# A helical minibinder against an FkbM domain-containing methyltransferase

A tyrosine stood near the end of a target helix, with leucines and smaller nonpolar residues to one side of it and a histidine and several arginines nearby. This site, on a methyltransferase FkbM domain-containing protein, faced the two helices of a 63-residue minibinder. All structures and binding outcomes here were computed predictions, and none was measured in an assay.

Target sequence: MSGVESVDTAIGVARSLLIYYGQPWRRRQLRRFYSGLIAPGDLVFDIGAHVGSRSRTLLSLGAEVVAVEPQPVFADIIGMHLAGRLKGFERVAVGAGEGEAVLHISSRHPTVTTISDRFIKGVSHADGFRNVIWDREIRLPMTTLDRLIDKYGPPAFCKIDVEGAEADILRGLSRPIGLIAFEYTPALPEIAREAIDRLRRLGNYRFNRVIGERHSFVEAEWSDADTVLKALAMLAPESRSGDIYARLMP

Starting binder: GGDEQEARRRLAAELKRLREELRQAIRRVREFSKGGDADDRLIVELRREAIASLQRALREVEA

This is the structural model for those sequences.
């Protein structure tokens, strides 16, 4: 792999920078949205940091950010442009236990890179994924949220965006976190269901959600797990993905 | 052969399209920002590096 920046990699990076930094007003919306959720000095874990756009927004609000990104091309971008500002930067996968993970890479669509065979099988025929090919595999270390907490301390906020591993990641968490966000994918509703079920066992959580990149909560009031699970169950498989937010109540 | 030539031509076209999309995205950020926001400067830098990478890839494909 050394010595050749592949044409596929250049395409994938270009696409990712158009996706994650697409419309300038969406970054402003995200910053405003996060400013209502975290305070300066808060420790934040950005799990699945991709090109670092979310981490940069969190840093701009005064957060102490630990970014986790296993995919080499994205990790290199973070390493060159952002790591000096981060509280920590981890080039590993996160899952239910420590060990080794296999990362399934789409060179031309690196934003859908995953460790989840279930994700690949479940979305391969969905309309938004028809042209996606997972063409590479790499092996890399895997850690857990518990180990990250041991190393950096408990975060005030943990954002999880890892394309199918959300439930596995939460199985590696034995202590509640005050605010957690993770992506839901209507084509694979069981992942969000399993994640929510894990969180309700960890603590008294209330839930809300964000559709796509709207950066605003769907519900005026946060609800219990059963209510959000009903809402997710009513989504058609082709519905837009989004994020579930879970807030620990006192 | 001919299939390889066509594949290279299609790839070159895609690289050029992405390069132009990134250039347009840089222009939009500059127009939106107006005041030289530090976050916007980094985004422009990242996109310029991606443009340079696409230019290198294009030279490889067209050589």
């Amino acid at each position: 792999m050394s010595g050749v920046e592949s044409v596929d990699t250049a395409i994938g990076v270009a696409r990712s920078l158009l996706i994650y930094y697409g419309q300038p007003w969406r970054r402003r919306q995200l910053r405003r949205f996060y400013s209502g959720l975290i305070a300066p000095g808060d420790l934040v874990f950005d799990i699945g940091a991709h090109v670092g756009s979310r981490s940069r927004t969190l840093l701009s609000l005064g957060a102490e950010v630990v970014a986790v990104e296993p995919q080499p091309v994205f990790a290199d971008i973070i390493g060159m442009h952002l790591a000096g500002r981060l509280k920590g930067f981890e080039r590993v996968a996160v899952g239910a236990g420590e060990g080794e993970a296999v990362l399934h890479i789409s060179s031309r669509h690196p934003t859908v890179t995953t460790i989840s065979d279930r994700f690949i099988k479940g979305v391969s025929h969905a309309d938004g994924f028809r042209n996606v090919i997972w063409d590479r595999e790499i092996r890399l270390p895997m850690t857990t949220l518990d180990r990250l907490i041991d190393k950096y301390g408990p975060p005030a906020f943990c954002k999880i965006d890892v394309e199918g591993a959300e439930a596995d990641i939460l199985r590696g968490l034995s202590r509640p976190i005050g605010l957690i966000a993770f992506e839901y994918t209507p084509a694979l509703p069981e992942i969000a269901r399993e994640a929510i079920d894990r969180l309700r066992r960890l603590g008294n959580y209330r839930f809300n959600r964000v559709i796509g990149e709207r950066h605003s909560f769907v519900e005026a009031e946060w609800s219990d797990a059963d209510t959000v699970l009903k809402a997710l169950a009513m989504l058609a498989p082709e519905s837009r993905s989004g994020d579930i937010y879970a807030r620990l109540m006192p | 052969g001919g299939d390889e030539q066509e594949a290279r031509r299609r790839l070159a076209a895609e690289l050029k399209r992405l390069r132009e999309e990134l250039r347009q995205a840089i222009r939009r950020v500059r127009e939106f920002s107006k005041g030289g926001d530090a976050d916007d400067r980094l985004i422009v830098e990242l996109r310029r590096e991606a443009i340079a990478s696409l230019q290198r890839a294009l030279r490889e494909v067209e050589a």

The binder's first helix ran from target V7 past I11, A14 and L18 to P24 and W25. Its second helix lay against the tyrosine, Y21, and reached target L17, R56 and H81. Each step mutated the incumbent, the best binder so far, and was judged against it.

## The two flanks of the target helix

L46→H seemed to diminish predicted affinity severely. The leucine, on the second helix, had nestled among target L17, Y21, I77 and H81, whereas the histidine variant could not be placed with confidence. A polar ring was presumably ill suited to this largely nonpolar hollow.

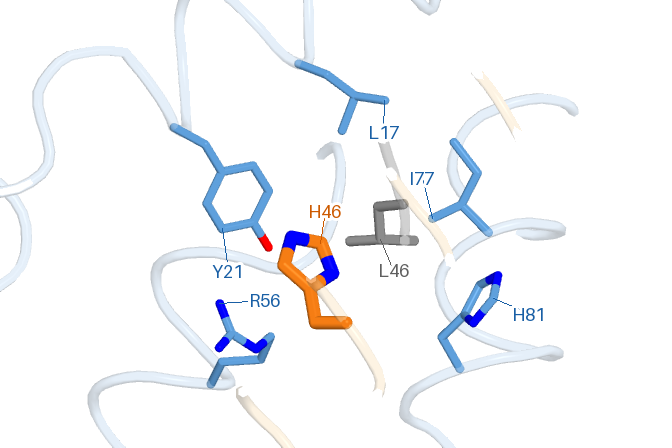
L46→H laid onto the earlier pose near target L17, Y21, I77 and H81, with the old side chain gray, the new one orange and target residues blue. These views use one predicted model apiece and draw its polar contacts as dashes; only those that persist from model to model count as bonds in the text.

Per the model, binding after L18→F + E49→D moved sharply downward, and the pose shifted. On the first helix, L18 had rested on target I11 and A14, but F18 lay against V4 and V7, and binder L15 and E14 lost their partners. On the second, D49 hydrogen-bonded to target H81, which E49 had only grazed. The bulky ring may have displaced the binder, though neither mutation was tested alone.

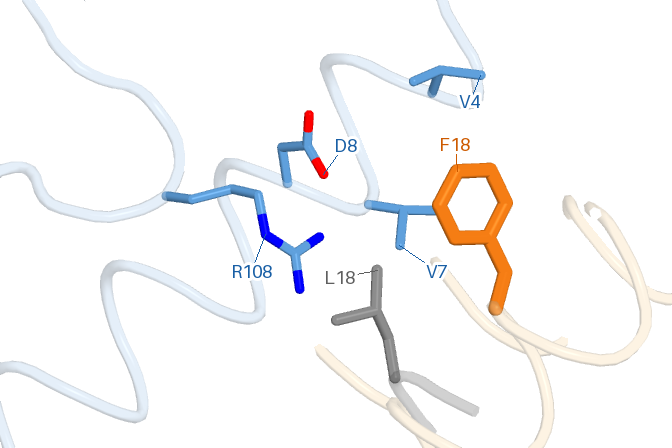
L18→F near target V4, V7, D8 and R108, with the old binder laid onto the new pose.

A25→W gave a binder predicted to be tighter than the incumbent. The first-helix alanine had scarcely reached target L18. Tryptophan spread over target L17, Y21 and G22 and hydrogen-bonded to the Y21 backbone, probably filling space that alanine had left open. The mutation was carried forward.

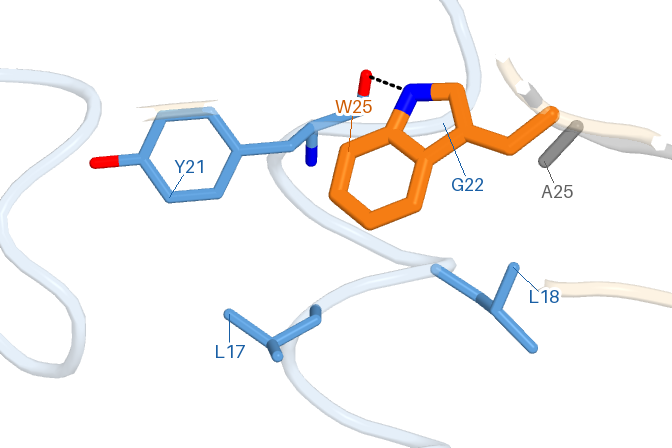
A25→W beside target L17, L18, Y21 and G22.

With F32→W, the binder likely ranked below the incumbent. At the end of the first helix, phenylalanine had touched target W25. Tryptophan added target P24 and R28, including a backbone hydrogen bond to R28, while binder V29 lost P24. These contacts did not readily explain the decline.

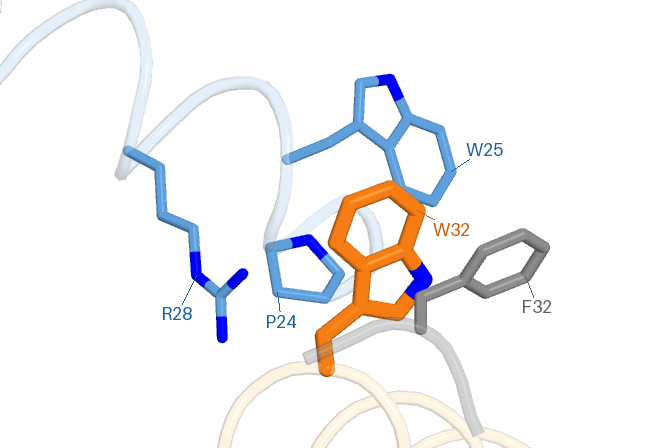
F32→W beside target P24, W25 and R28.

## Around target Y21

With R47→F, the binder appeared in the model to hold the target more tightly. This second-helix arginine had no steady partner in the incumbent. Phenylalanine settled against target L17, L18 and Y21, a surface that plausibly suited a nonpolar ring better than a flexible, charged chain. Binder D39 also gained a salt bridge and a backbone hydrogen bond to target R56, although binder W25, V29 and F32 each gave up some packing. F47 was retained.

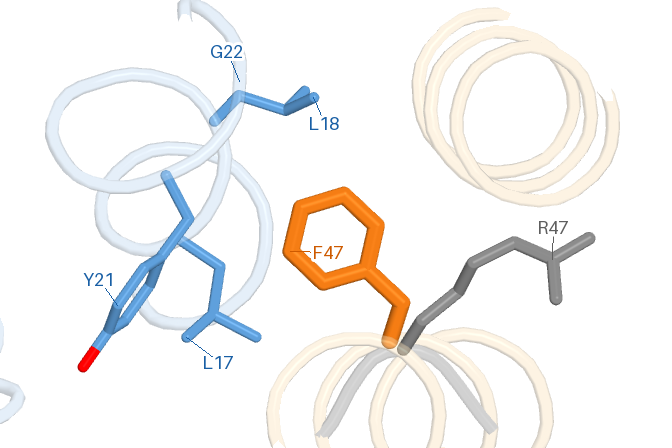
R47→F beside target L17, L18, Y21 and G22.

I43→W seemed to lower predicted affinity. Isoleucine had leaned on target Y21 from the second helix, and tryptophan reached R56 as well. However, binder L46 lost target L17 and binder F47 lost target L18, suggesting that the large ring disturbed its neighbors' fit.

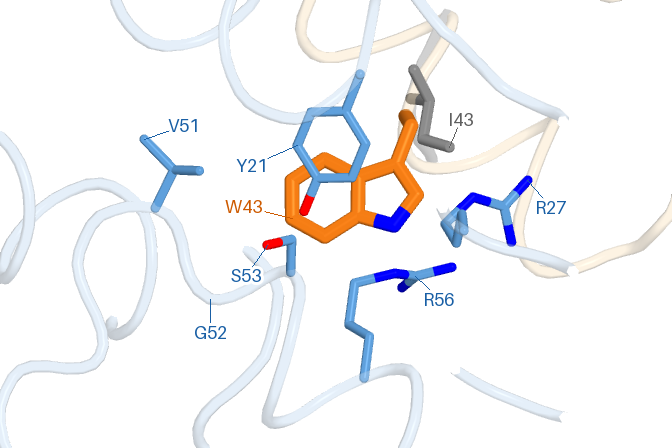
I43→W near target Y21, R27, S53 and R56.

Modelled binding after L46→Y moved downward. Tyrosine met the same target residues as leucine, L17, Y21 and H81, while binder D39 lost its backbone hydrogen bond to target R56. As with histidine, a rigid ring bearing a polar group may have fitted the hollow poorly.

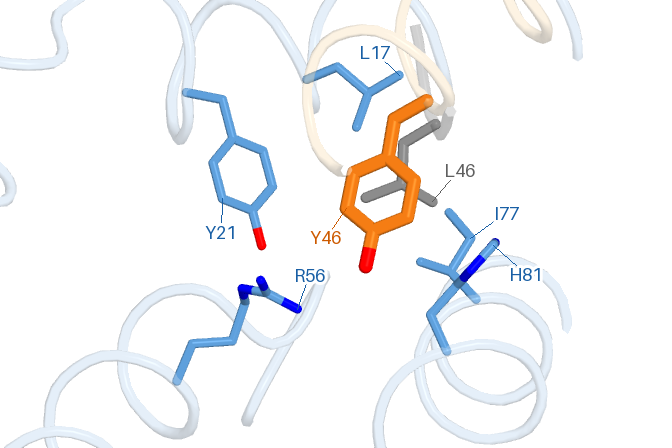
L46→Y among target L17, Y21, R56, I77 and H81.

L22→A + I43→V yielded a binder predicted to be looser than the incumbent. On the first helix, L22 had packed against target L18, which alanine hardly reached. Valine kept isoleucine's contact with target Y21, but binder L42 lost target R56. Both mutations removed nonpolar bulk, and their shares of the loss could not be separated.

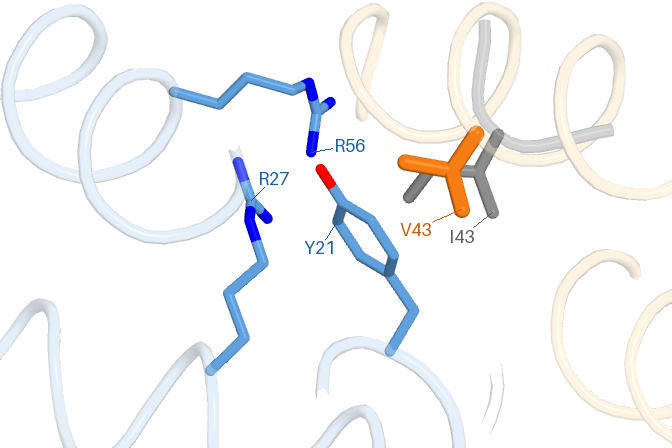
I43→V near target Y21, R27 and R56.

With W25→A + L46→M, the binder likely ranked above the incumbent. Restoring alanine surrendered tryptophan's packing and hydrogen bonds at target Y21 and G22, while methionine kept leucine's partners, target L17, Y21 and H81. Binder L22, R28 and V29 gained target A14, W25 and P24 respectively, though binder D39 and L42 lost contacts. Tryptophan may have become dispensable once F47 covered the same patch, but neither mutation could be credited alone. Both were carried forward.

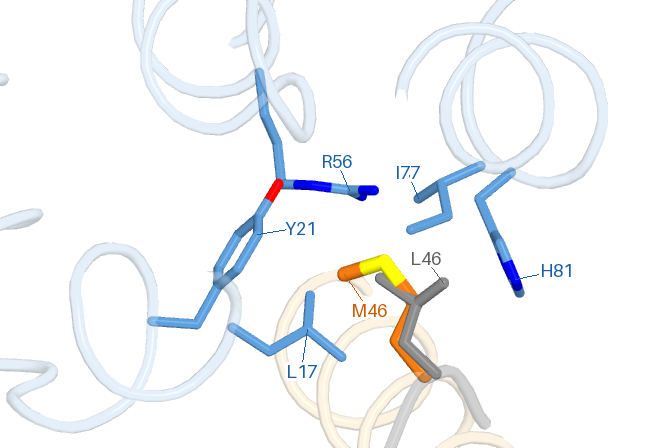
L46→M among target L17, Y21, R56, I77 and H81.

## The rim of the interface

With E14→D, the binder appeared in the model to bind about as tightly, and the incumbent stayed. The first-helix glutamate had formed a salt bridge with target R15, whereas the shorter aspartate found no steady partner. The ion pair probably added little, as is common where water competes for charges.

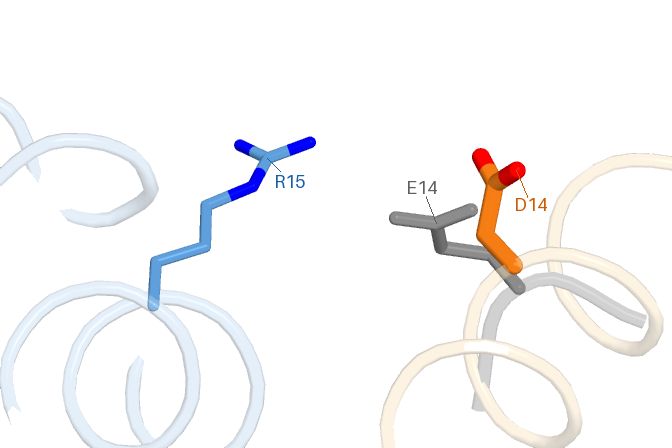
E14→D near target R15.

V29→A seemed to leave predicted affinity intact, and was not adopted. Late in the first helix, valine had packed on target P24, which alanine only brushed. Binder R28 picked up contact with that proline, perhaps compensating.

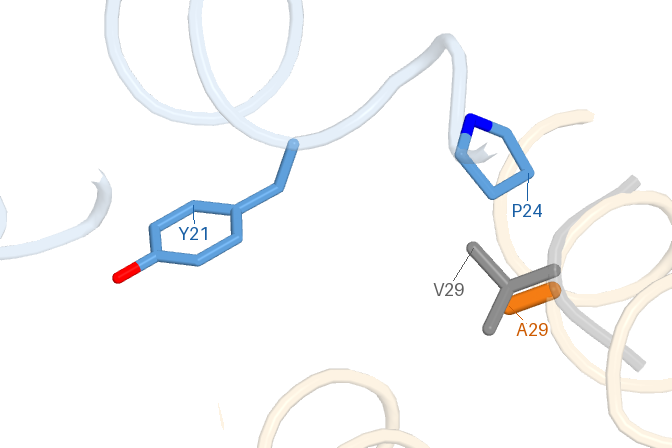
V29→A near target Y21 and P24.

Per the model, binding after R28→Q + A57→V moved neither up nor down, so the incumbent stood. Binder R28 had hydrogen-bonded to the target G22 backbone and lain against target W25, but glutamine merely skimmed that region. Late in the second helix, valine met target V7 just as alanine had. Binder L15, V29 and L54 each lost some packing, at no evident net cost.

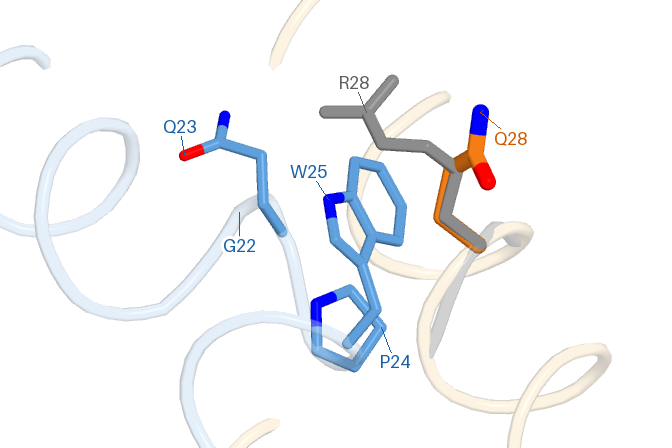
R28→Q near target G22, Q23, P24 and W25.

I43→T produced a binder predicted to be on par with the incumbent, and was set aside. Isoleucine now packed on target Y21 and R56. Threonine kept Y21 and hydrogen-bonded to R56, while binder D39 traded its salt bridge to that arginine for a backbone hydrogen bond. Lying between a ring and a charge, position 43 apparently accepted a compact side chain of either character.

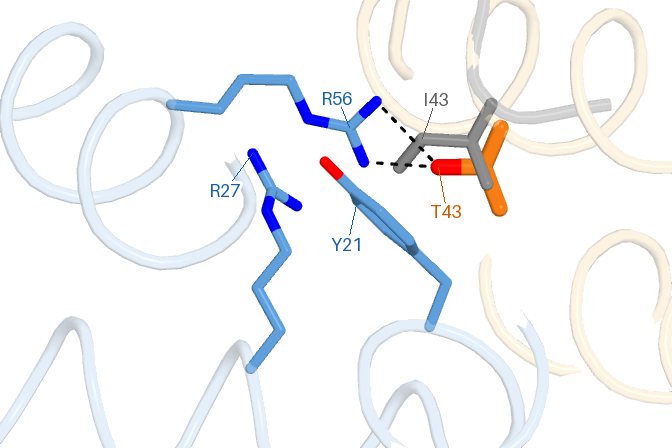
I43→T near target Y21, R27 and R56.

With R30→E, the binder likely ranked alongside the incumbent, which remained. Neither side chain at this first-helix position had a steady target contact, which probably explained why reversing the charge mattered so little.

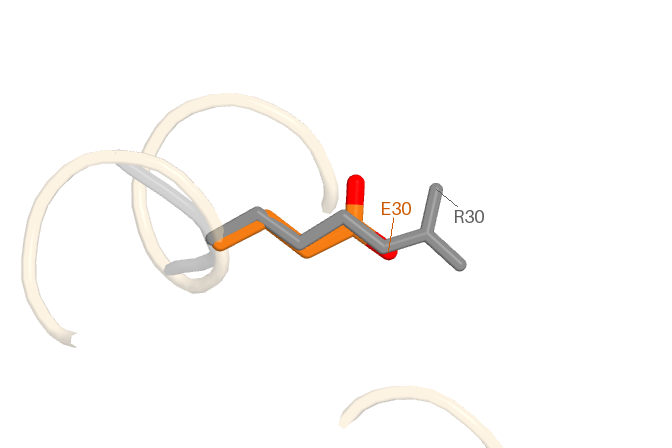
R30→E, with no target residue close enough to be drawn.

## The hollow beneath Y21 and its neighbors

With R28→H + F47→M, the binder appeared in the model to bind just as tightly, and the incumbent was unchanged. Histidine exchanged arginine's contacts with target G22 and W25 for P24. Methionine stayed on target Y21 but lost phenylalanine's contact with L17, as did binder M46. The result suggested that position 47 could manage with a nonpolar side chain lacking a ring, though the paired mutation left this uncertain.

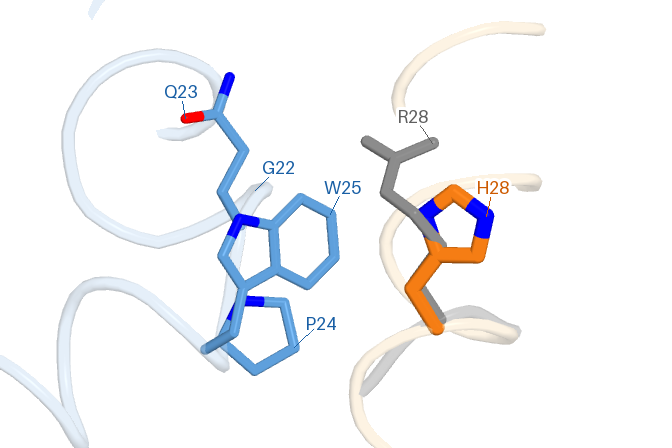
R28→H near target G22, Q23, P24 and W25.

M46→L + E49→N seemed to preserve predicted affinity, and neither was kept. Leucine retained methionine's contacts with target L17, Y21 and H81 and added I77 and M80. Asparagine lost glutamate's hydrogen bond to H81 and only grazed M80. The effects may have offset each other, or both may have been small, so methionine was not shown to be better than leucine.

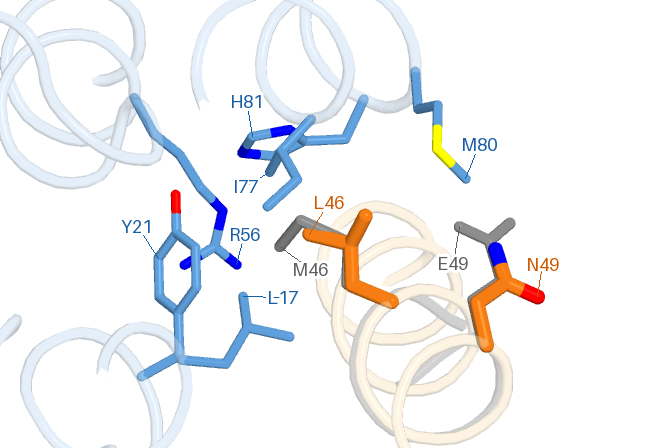
M46→L + E49→N near target L17, Y21, I77, M80 and H81.

Modelled binding after M46→K moved downward. Where methionine had packed on target L17, Y21 and H81, lysine made only glancing contact with L17 and M80, and binder E49 lost its hydrogen bond to H81. Lysine is similarly long and flexible, so the likely obstacle was the cost of burying its charge.

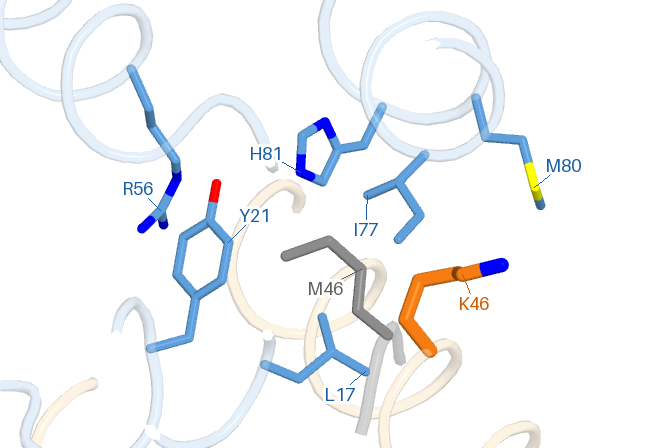
M46→K near target L17, Y21, M80 and H81.

## What the target favored

The best design overall came from the W25→A + L46→M step and differed from the start only by L46→M + R47→F. It was predicted to bind far better than the starting binder, with a confidently modelled interface.

Final binder: GGDEQEARRRLAAELKRLREELRQAIRRVREFSKGGDADDRLIVEMFREAIASLQRALREVEA

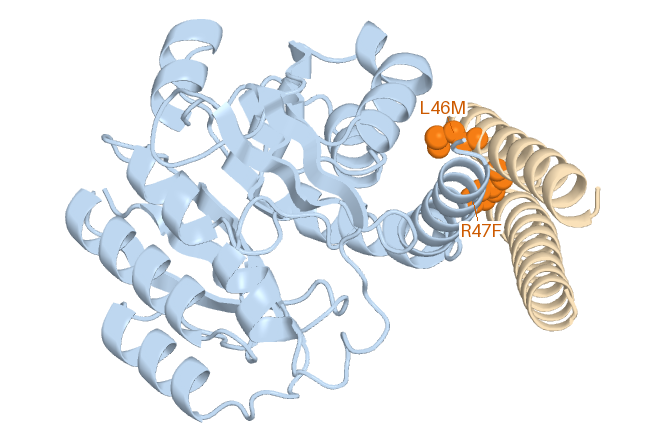
The final complex, with the target pale blue, the binder pale orange and the side chains that differ from the start as orange spheres.

The predictions favored nonpolar packing around target L17 and Y21. Binder position 46 did best with methionine or leucine, and position 47 with phenylalanine, methionine being a possible substitute. Position 43 suited isoleucine or threonine. Tryptophan at 25 helped before F47 arrived, but the best design did without it. Binder L18 and L22, covering target I11, A14 and L18, were best left as leucines, although that evidence came only from paired mutations. Binder positions 14, 28, 29, 30 and 57 tolerated the substitutions tried.

The predictions argued against histidine, tyrosine or lysine at 46, tryptophan at 32 or 43, and possibly phenylalanine at 18. They favored side chains that fitted the nonpolar surface around target Y21 without disturbing their neighbors, and placed little weight on the polar contacts altered at the rim.